# Fitting an antibody to a VRR-NUC domain protein

A glutamate on one helix of the VRR-NUC domain-containing protein from Enterococcus raffinosus is met by both chains of our starting antibody Fv. Nearby lie more glutamates, a short strand and another helix bearing histidine and leucines. Every binding verdict here comes from computation, as does every structure, and none is measured.

Target: MQIETRKEGATSGDLRKLLENYGGLCWKVDSDAGVPDRFCGLPGWSFFAEVKKQGEEPRPLQRKQIERLHLLGLDAFSIAGKSGLEEFEQEYLANRFEKKEKTEVRLLDYPD

Starting Fv: VH: QVQLRESGPGLVKPSQTLSLTCTVSGDSITNLYYYWNWIRQRPGRGLEWIGYIGVNGIIKYNPSLRSRIAISLETAKNQLSLRLSSVSAADTAIYYCARDKIDFEPFRPLNRIDFWGQGTLVTVSS VL: DIQMTQSPSSLSASVGDRVTITCRASHNVGRNLNWYQQKPGKAPKLLIYAASKLQSGVPSRFSGSGSRTDFTLTISSLQPEDFAAYYCQQGSNLPYTFGQGTRLEIK

Folding the sequences together gives this model.
Amino acid sequence: MQIETRKEGATSGDLRKLLENYGGLCWKVDSDAGVPDRFCGLPGWSFFAEVKKQGEEPRPLQRKQIERLHLLGLDAFSIAGKSGLEEFEQEYLANRFEKKEKTEVRLLDYPD
Amino acid sequence: QVQLRESGPGLVKPSQTLSLTCTVSGDSITNLYYYWNWIRQRPGRGLEWIGYIGVNGIIKYNPSLRSRIAISLETAKNQLSLRLSSVSAADTAIYYCARDKIDFEPFRPLNRIDFWGQGTLVTVSS
Amino acid sequence: DIQMTQSPSSLSASVGDRVTITCRASHNVGRNLNWYQQKPGKAPKLLIYAASKLQSGVPSRFSGSGSRTDFTLTISSLQPEDFAAYYCQQGSNLPYTFGQGTRLEIK
Repeated sequence: MQIETRKEGATSGDLRKLLENYGGLCWKVDSDAGVPDRFCGLPGWSFFAEVKKQGEEPRPLQRKQIERLHLLGLDAFSIAGKSGLEEFEQEYLANRFEKKEKTEVRLLDYPD
Repeated sequence: QVQLRESGPGLVKPSQTLSLTCTVSGDSITNLYYYWNWIRQRPGRGLEWIGYIGVNGIIKYNPSLRSRIAISLETAKNQLSLRLSSVSAADTAIYYCARDKIDFEPFRPLNRIDFWGQGTLVTVSS
Repeated sequence: DIQMTQSPSSLSASVGDRVTITCRASHNVGRNLNWYQQKPGKAPKLLIYAASKLQSGVPSRFSGSGSRTDFTLTISSLQPEDFAAYYCQQGSNLPYTFGQGTRLEIK
């Protein structure tokens, strides 16, 4: 079955929760082959992202589409596993955005 | 062989606008993989990034200077320019233009500033 | 802004010595860390990019290592032409920021 939920790694749901902790959002998008399947937003910043299994690298077509997006001025990331999400947070979120306090974190209502 | 050369007045009076031009030879400034930077080096203060511009229309400025900076491309002359308004003695520095190449590694883009102009000294003095 | 702190600020060494310069970032910059050499009166010259990759035309005695916040530039056998200032620079977040520099002097 093509739906492989993680048991030991990170998923797009973990990316969504991470962005929600910073006041952001993460939507699934349908697009051409190789384009990251999430469109994400934070105050003043939006980007495409995909979450892959730990240790997994983007395939050639995915690399090409990510490069193409960047050349158009659109940020795009391929994030591998829990360690990849931690590195992404520390490199791109922690010094640029304010993390919500636990009591102020509200779950964003996502369409079913 | 890529070469960058800064030009402009070496002396600017306080409150005026500093204007510099960078002429690029051996490469086209319209290449999509490059961003063209201005970087300055103030006496005893090290290097400070001013901003960059790409042919794709992306312009980014150092927030500390953003209200005073304008960077533009003149593609017909293969040149980029810097204007810095309302200058003071604190803006006295050597100004460099430089080529920034973006490589895409798995997970994130990586930059490298691989070619620099010789630099031009601008002194702000009354 | 991400602060980049180099150590030491100044270093004296002899030709043939092994030299190590460190750079610490105030926040995680991944591997987007570059090293530059600047000789007096000259523009900076790129030595190392992506923390550890050697720029074309740079002698193999230069090497870089590290990730996240702690980075090292190593010169394995110092040559007379290596006496210069060295700067690290992060490109992970704008504005790009540079270390304060390390001056490498003879003797």

HC and LC denote the heavy and light chains, each numbered sequentially. Every candidate is built on the best design so far, called the reference, and compared with it.

## Around the rim of the site

Q: What does HC Asn56Val/Phe107Leu do? Asn56 hydrogen-bonds to the backbone of target Leu71, and Phe107 rests on target Ser78.

A: It ranks far lower, with no reliable pose. Valine cannot make that side-chain hydrogen bond, though either substitution could be responsible.

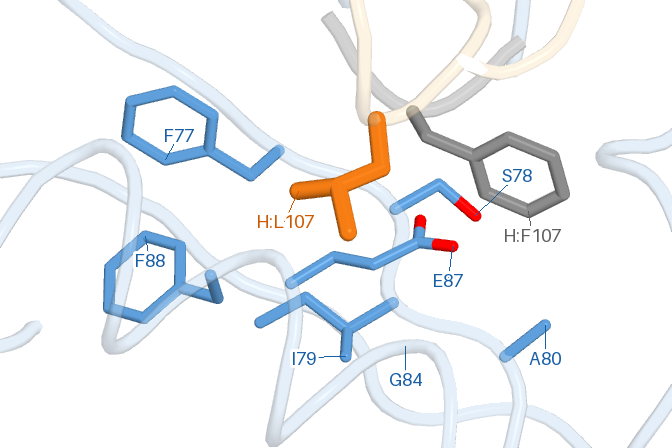
HC Phe107Leu near target Ser78, Ile79 and Phe88, with the old side chain gray, the new one orange and the target blue. Throughout, dashed lines are the polar contacts of just the one model drawn; the description keeps to bonds found in a majority of the models.

Q: How does HC Phe104Leu/LC His27Thr fare? Phe104 lies against target Glu67 and His70, and His27 against target Asn95.

A: The modelled interface deteriorates sharply, and the pose becomes uncertain. The smaller replacements may cover too little surface.

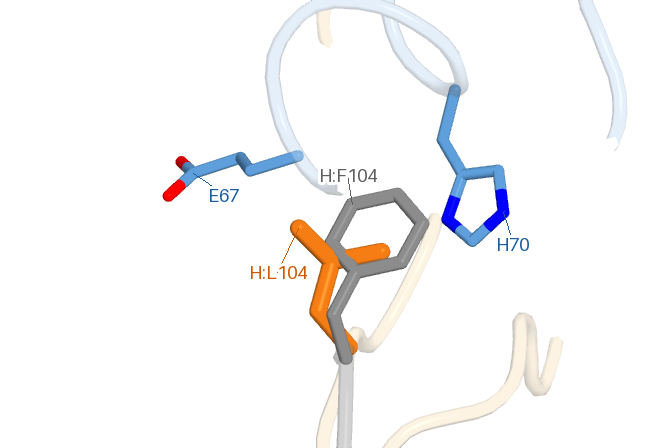
HC Phe104Leu beside target Glu67 and His70.

Q: What about HC Pro106Arg/LC Asn93Arg? Pro106 touches target Pro58, while Asn93 hydrogen-bonds to the backbone of target Glu91.

A: The predicted effect is strongly negative. No dependable pose emerges, perhaps because long arginines fit poorly where compact residues sat.

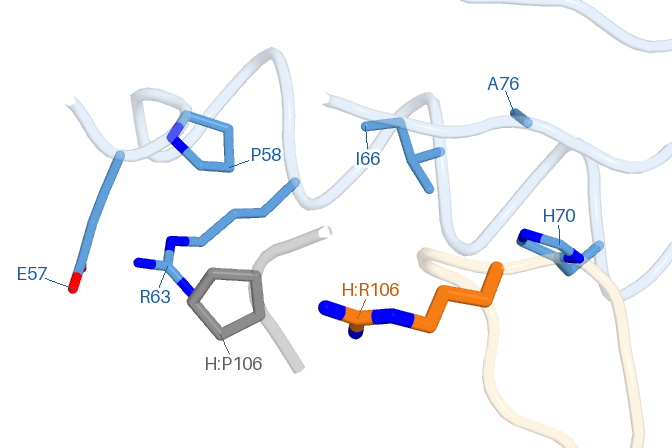
HC Pro106Arg, overlaid on the earlier pose, near target Pro58 and Arg63.

## The acidic helix and the heavy-chain loops

Q: What happens with LC Asn28Arg? The asparagine hydrogen-bonds to target Glu87 and contacts Gln90.

A: It is predicted to strengthen binding and becomes the reference. Arginine still touches Gln90 and forms salt bridges with target Glu86 and Glu87. Its reach and positive charge probably suit these neighbouring carboxylates.

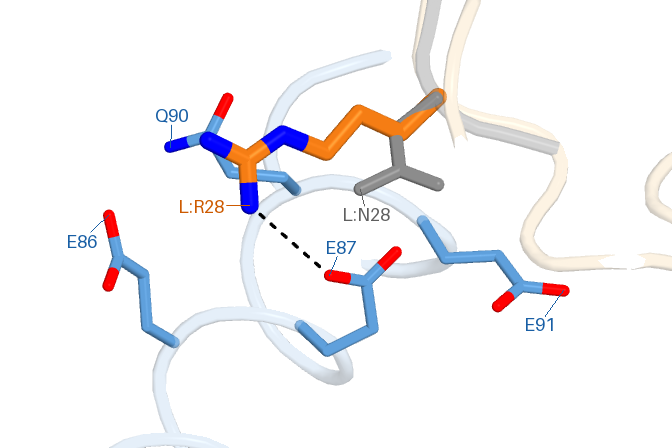
LC Asn28Arg with target Glu86, Glu87 and Gln90.

Q: Where does HC Phe107Trp/LC Ser92Phe land? Phe107 now only grazes target Phe77 and Ser78, and Ser92 hydrogen-bonds to target Glu91.

A: It ranks far lower and yields no trustworthy pose. Added bulk and the missing serine hydroxyl are both plausible causes.

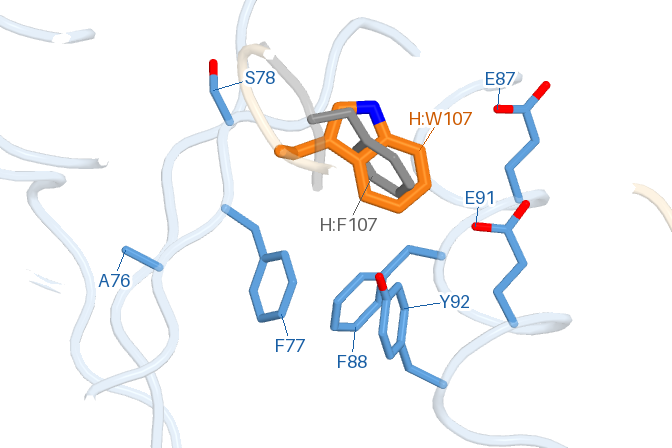
HC Phe107Trp near target Phe77, Ser78 and Phe88.

Q: What comes of HC Tyr33Gly/LC Val29Leu? Tyr33 hydrogen-bonds to target Glu67 and leans on it and Leu71, while Val29 brushes target Glu91.

A: The pair is predicted to weaken binding greatly, leaving the pose unresolved. Glycine removes both ring and hydroxyl, a likely cost, though leucine may contribute.

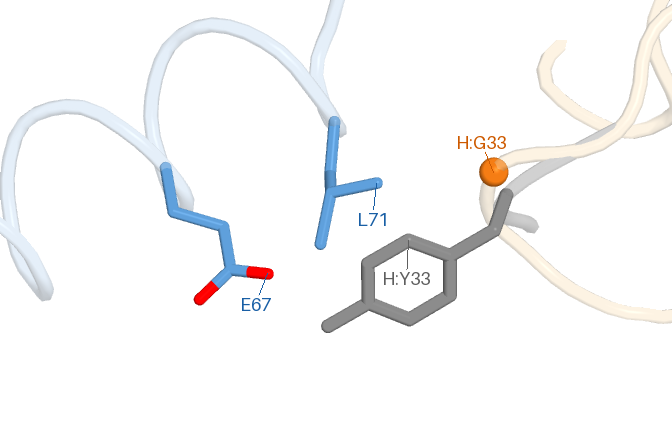
HC Tyr33Gly, overlaid on the earlier pose, with target Glu67 and Leu71.

Q: How does HC Pro106Trp/LC Val29Arg compare? The proline sits on target Pro58, and the valine hardly reaches target Glu91.

A: It is predicted to be strongly deleterious. With no credible pose, contacts cannot tell us why.

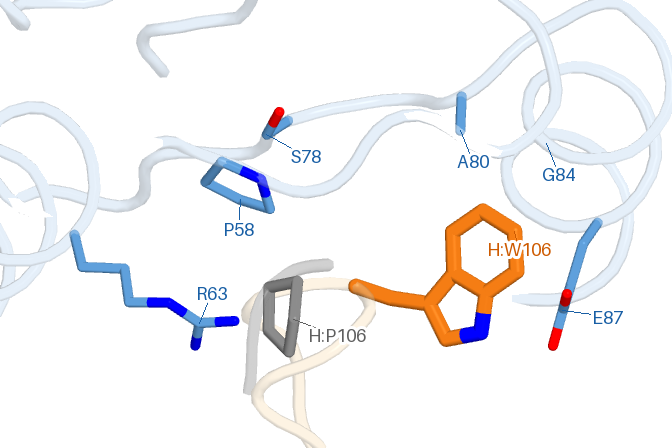
HC Pro106Trp near target Pro58, Arg63 and Ser78.

Q: What does HC Gly54Asn/Phe107Met bring? Gly54 has no stable target contact, and Phe107 skims target Phe77 and Ser78.

A: The modelled interface improves, and both substitutions enter the reference. Met107 packs against target Ser78, and HC Pro106 gains a backbone-to-backbone hydrogen bond with that serine. Asn54 makes no lasting contact. Flexible methionine may let the loop settle against the strand, but its effect is not isolated.

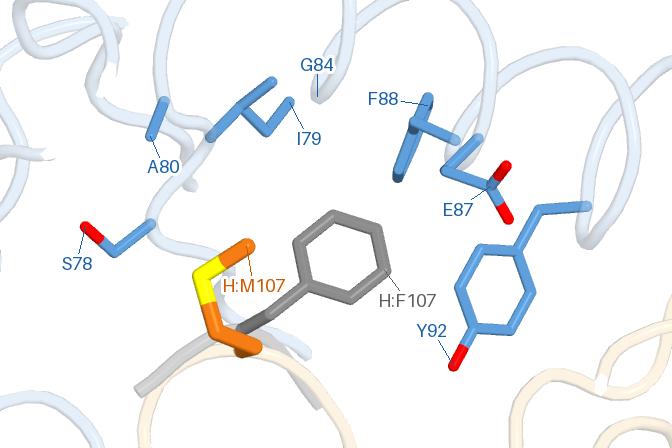
HC Phe107Met among target Ser78, Ile79 and Phe88.

Q: What is the effect of LC His27Gln/Arg28Lys? His27 contacts target Asn95, and Arg28 pairs with target Glu86 and Glu87.

A: This candidate ranks far lower, without a settled pose. Lysine keeps the charge, so arginine's broad guanidinium group, the histidine ring or both may matter.

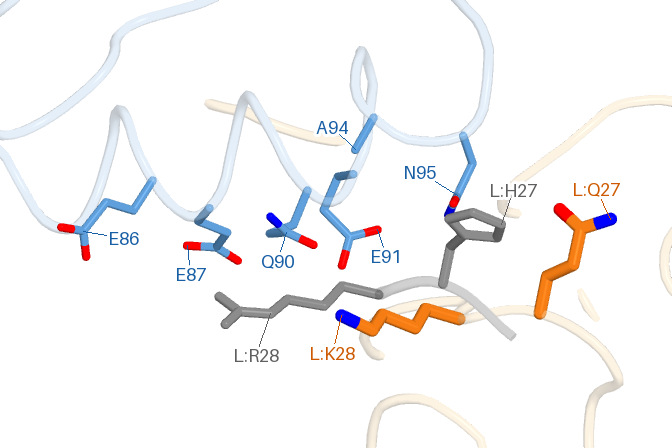
LC His27Gln/Arg28Lys facing target Glu86, Glu87 and Asn95.

## The HC third loop and its neighbours

Q: What does HC Pro106Trp do alone? Proline now touches target Pro58 and Arg63, besides its backbone bond to Ser78.

A: The predicted effect is negative. Tryptophan loses those contacts and merely brushes target Glu57. Compact, rigid proline probably holds the loop in a shape that larger residues disturb.

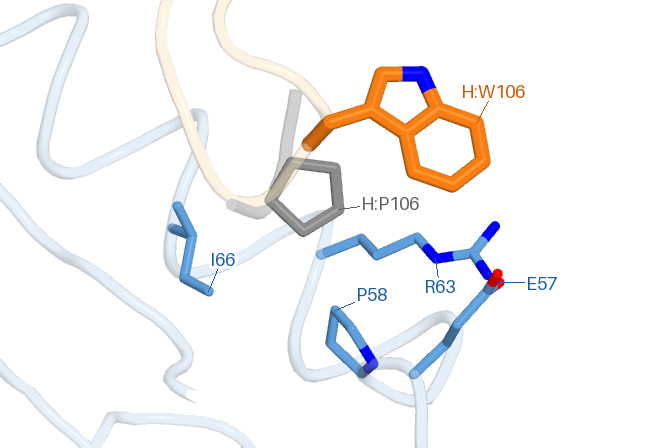
HC Pro106Trp with target Glu57, Pro58 and Arg63.

Q: And HC Met107Phe/LC Arg28Asn, which restores two starting residues? Met107 rests on target Ser78, and Arg28 bridges target Glu86 and Glu87.

A: It is predicted to weaken binding substantially, and no firm pose remains. The lost salt bridges probably contribute, though the starting design holds a pose with both these residues, so the explanation is incomplete.

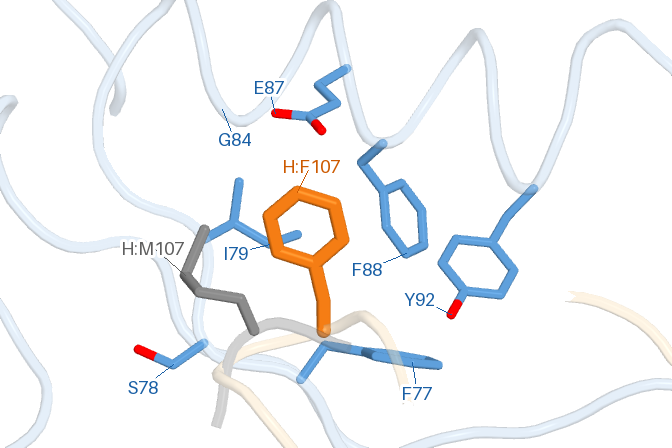
HC Met107Phe near target Ser78, Ile79 and Phe88.

Q: How does HC Arg108Pro/LC Val29Lys do? Arg108 forms a salt bridge with target Glu91 and touches Tyr92, while Val29 only grazes Glu91.

A: The modelled interface deteriorates severely, with no convincing pose. Proline may distort the loop, or lysine may disrupt the light chain's own packing.

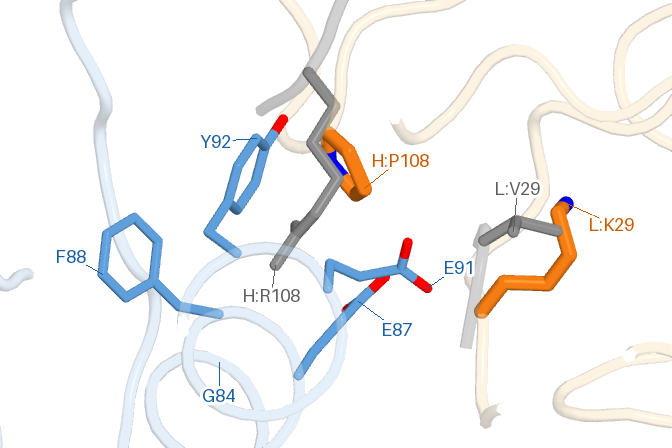
HC Arg108Pro/LC Val29Lys around target Glu91 and Tyr92.

Q: What follows from HC Tyr33Arg/LC Arg28Asn? Tyr33 engages target Glu67 and Leu71, and Arg28 engages target Glu86, Glu87 and Gln90.

A: It ranks far lower. Arg33 makes a salt bridge with Glu67 but leaves Leu71, and Asn28 keeps only Gln90. HC Ile58 gains target Leu72, while LC Asn93 loses its bond to target Glu91. The new charge pair apparently cannot repay these losses.

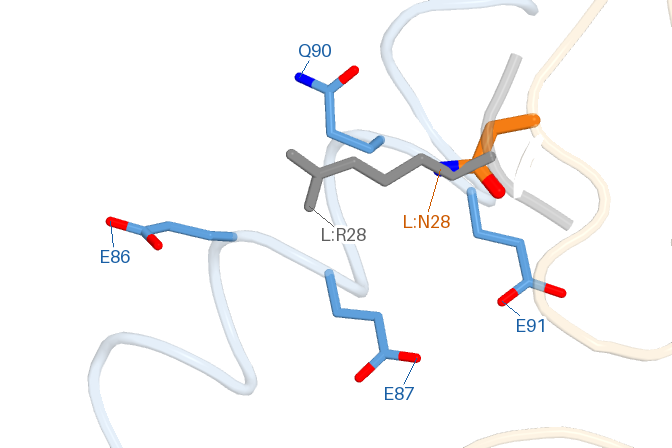
LC Arg28Asn with target Glu86, Glu87 and Gln90.

Q: What changes with HC Pro109Tyr? The proline lies against target His70.

A: It is predicted to be about neutral, so the reference stays. Tyrosine contacts target Ile66, His70, Asp75 and Phe77 and hydrogen-bonds to the Ala76 backbone, while its own backbone bonds to target Tyr92. HC Tyr35 also engages His70, but HC Tyr33 loses target Glu67 and Leu71. Gains and losses seem to cancel.

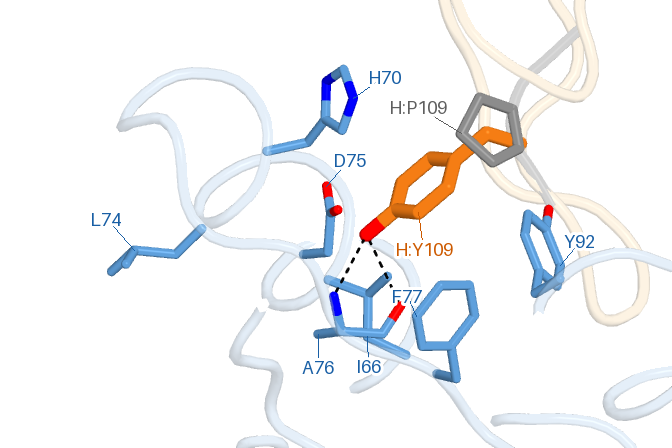
HC Pro109Tyr among target Ile66, His70, Ala76 and Phe77.

Q: What does HC Arg108Tyr do, replacing the arginine that contacts target Glu91 and Tyr92?

A: It is predicted to be highly deleterious and gives no reliable pose. The salt bridge is no longer possible, and a stiff aromatic ring may crowd this spot.

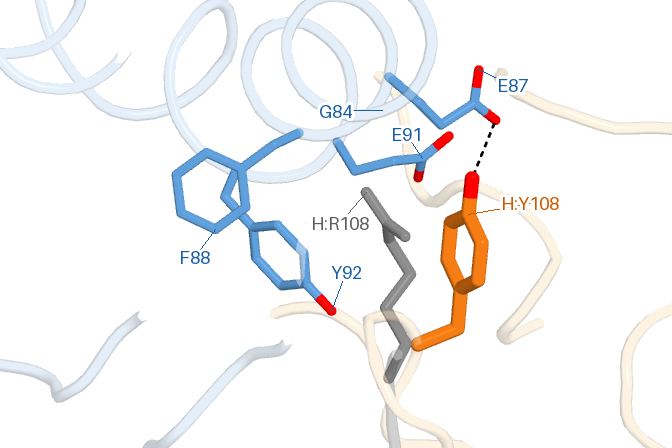
HC Arg108Tyr near target Phe88, Glu91 and Tyr92.

## Across the two helices

Q: How does LC Arg28Asn/Ser92Gly turn out? Arg28 pairs with target Glu86 and Glu87, and Ser92 hydrogen-bonds to target Glu91.

A: The predicted effect is strongly negative. Asn28 only skims the helix, and Gly92 has no stable contact. LC Arg68 loses its salt bridge to target Glu87, and HC Tyr33 leaves target Leu71. HC Met107 gains target Ile79, Glu87 and Phe88, apparently too little to offset those losses.

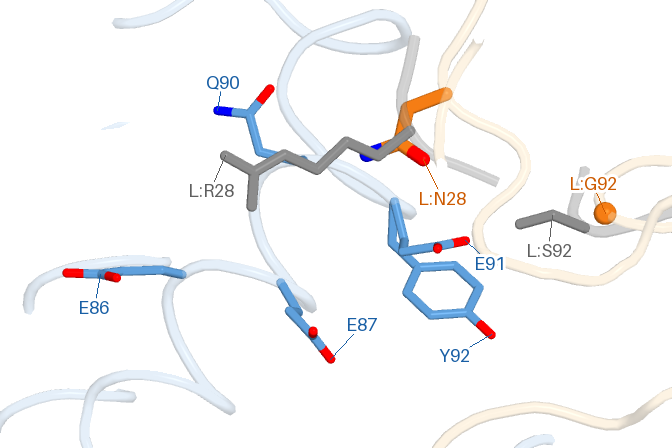
LC Arg28Asn/Ser92Gly opposite target Glu86, Glu87 and Glu91.

Q: What about HC Ile58Val/Arg108Gly? Ile58 touches target Gly73, while Arg108 forms its salt bridge with target Glu91 and contacts Tyr92.

A: The pair is predicted to strengthen binding and becomes the reference. Val58 contacts target Leu72 and Gly73, while Gly108 barely reaches target Phe77 and Tyr92. HC Asn54 now hydrogen-bonds to the target Leu71 backbone, and HC Met107 reaches target Ile79 and Glu87. The salt bridge is thus dispensable here. Glycine may give the loop freedom that proline and tyrosine deny, though valine could share the credit.

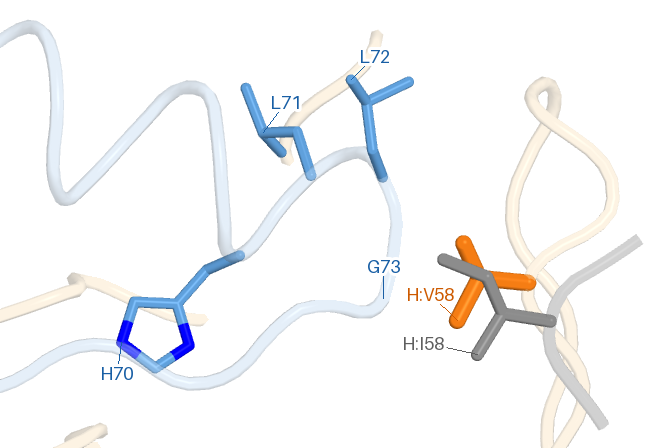
HC Ile58Val beside target Leu71, Leu72 and Gly73.

## The whole interface

The best design combines HC Gly54Asn/Ile58Val/Phe107Met/Arg108Gly with LC Asn28Arg. It ranks far higher than the start, and its interface is predicted with confidence.

Final Fv: VH: QVQLRESGPGLVKPSQTLSLTCTVSGDSITNLYYYWNWIRQRPGRGLEWIGYINVNGVIKYNPSLRSRIAISLETAKNQLSLRLSSVSAADTAIYYCARDKIDFEPMGPLNRIDFWGQGTLVTVSS VL: DIQMTQSPSSLSASVGDRVTITCRASHRVGRNLNWYQQKPGKAPKLLIYAASKLQSGVPSRFSGSGSRTDFTLTISSLQPEDFAAYYCQQGSNLPYTFGQGTRLEIK

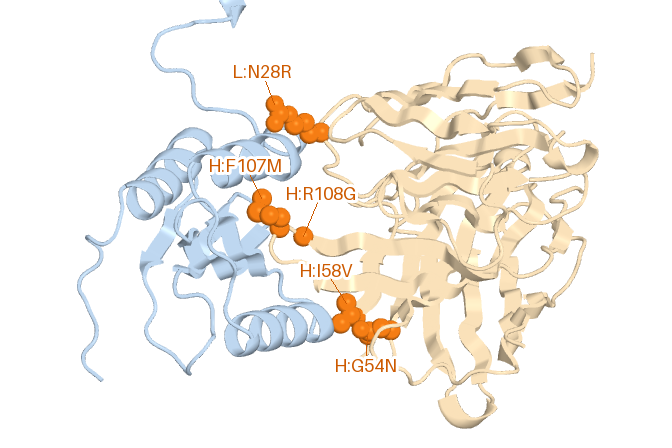
The final complex, with the target pale blue, the binder pale orange and the substituted side chains as orange spheres.

On the acidic helix, the predictions favor arginine at LC 28 facing target Glu86 and Glu87, the only gain traced to a single substitution. LC Arg68 supports it, while LC Ser92 and Asn93 hydrogen-bond to target Glu91 and LC His27 meets target Asn95.

Around target Glu67, His70 and Leu71, they favor keeping the aromatic HC Tyr33 and Phe104. HC Asn54 and Asn56 supply amides for the Leu71 backbone, and HC Val58 covers target Leu72 and Gly73.

Between the helices, they favor proline at HC 106 against target Pro58 and Ser78, flexible methionine at HC 107 against target Ile79 and Phe88, and glycine at HC 108, the latter two gained only in pairs.

The clearest things to avoid are tryptophan at HC 106, tyrosine at HC 108 and giving up LC Arg28. Enlarging LC Val29 also looks unfavorable, though it is only tried alongside other substitutions.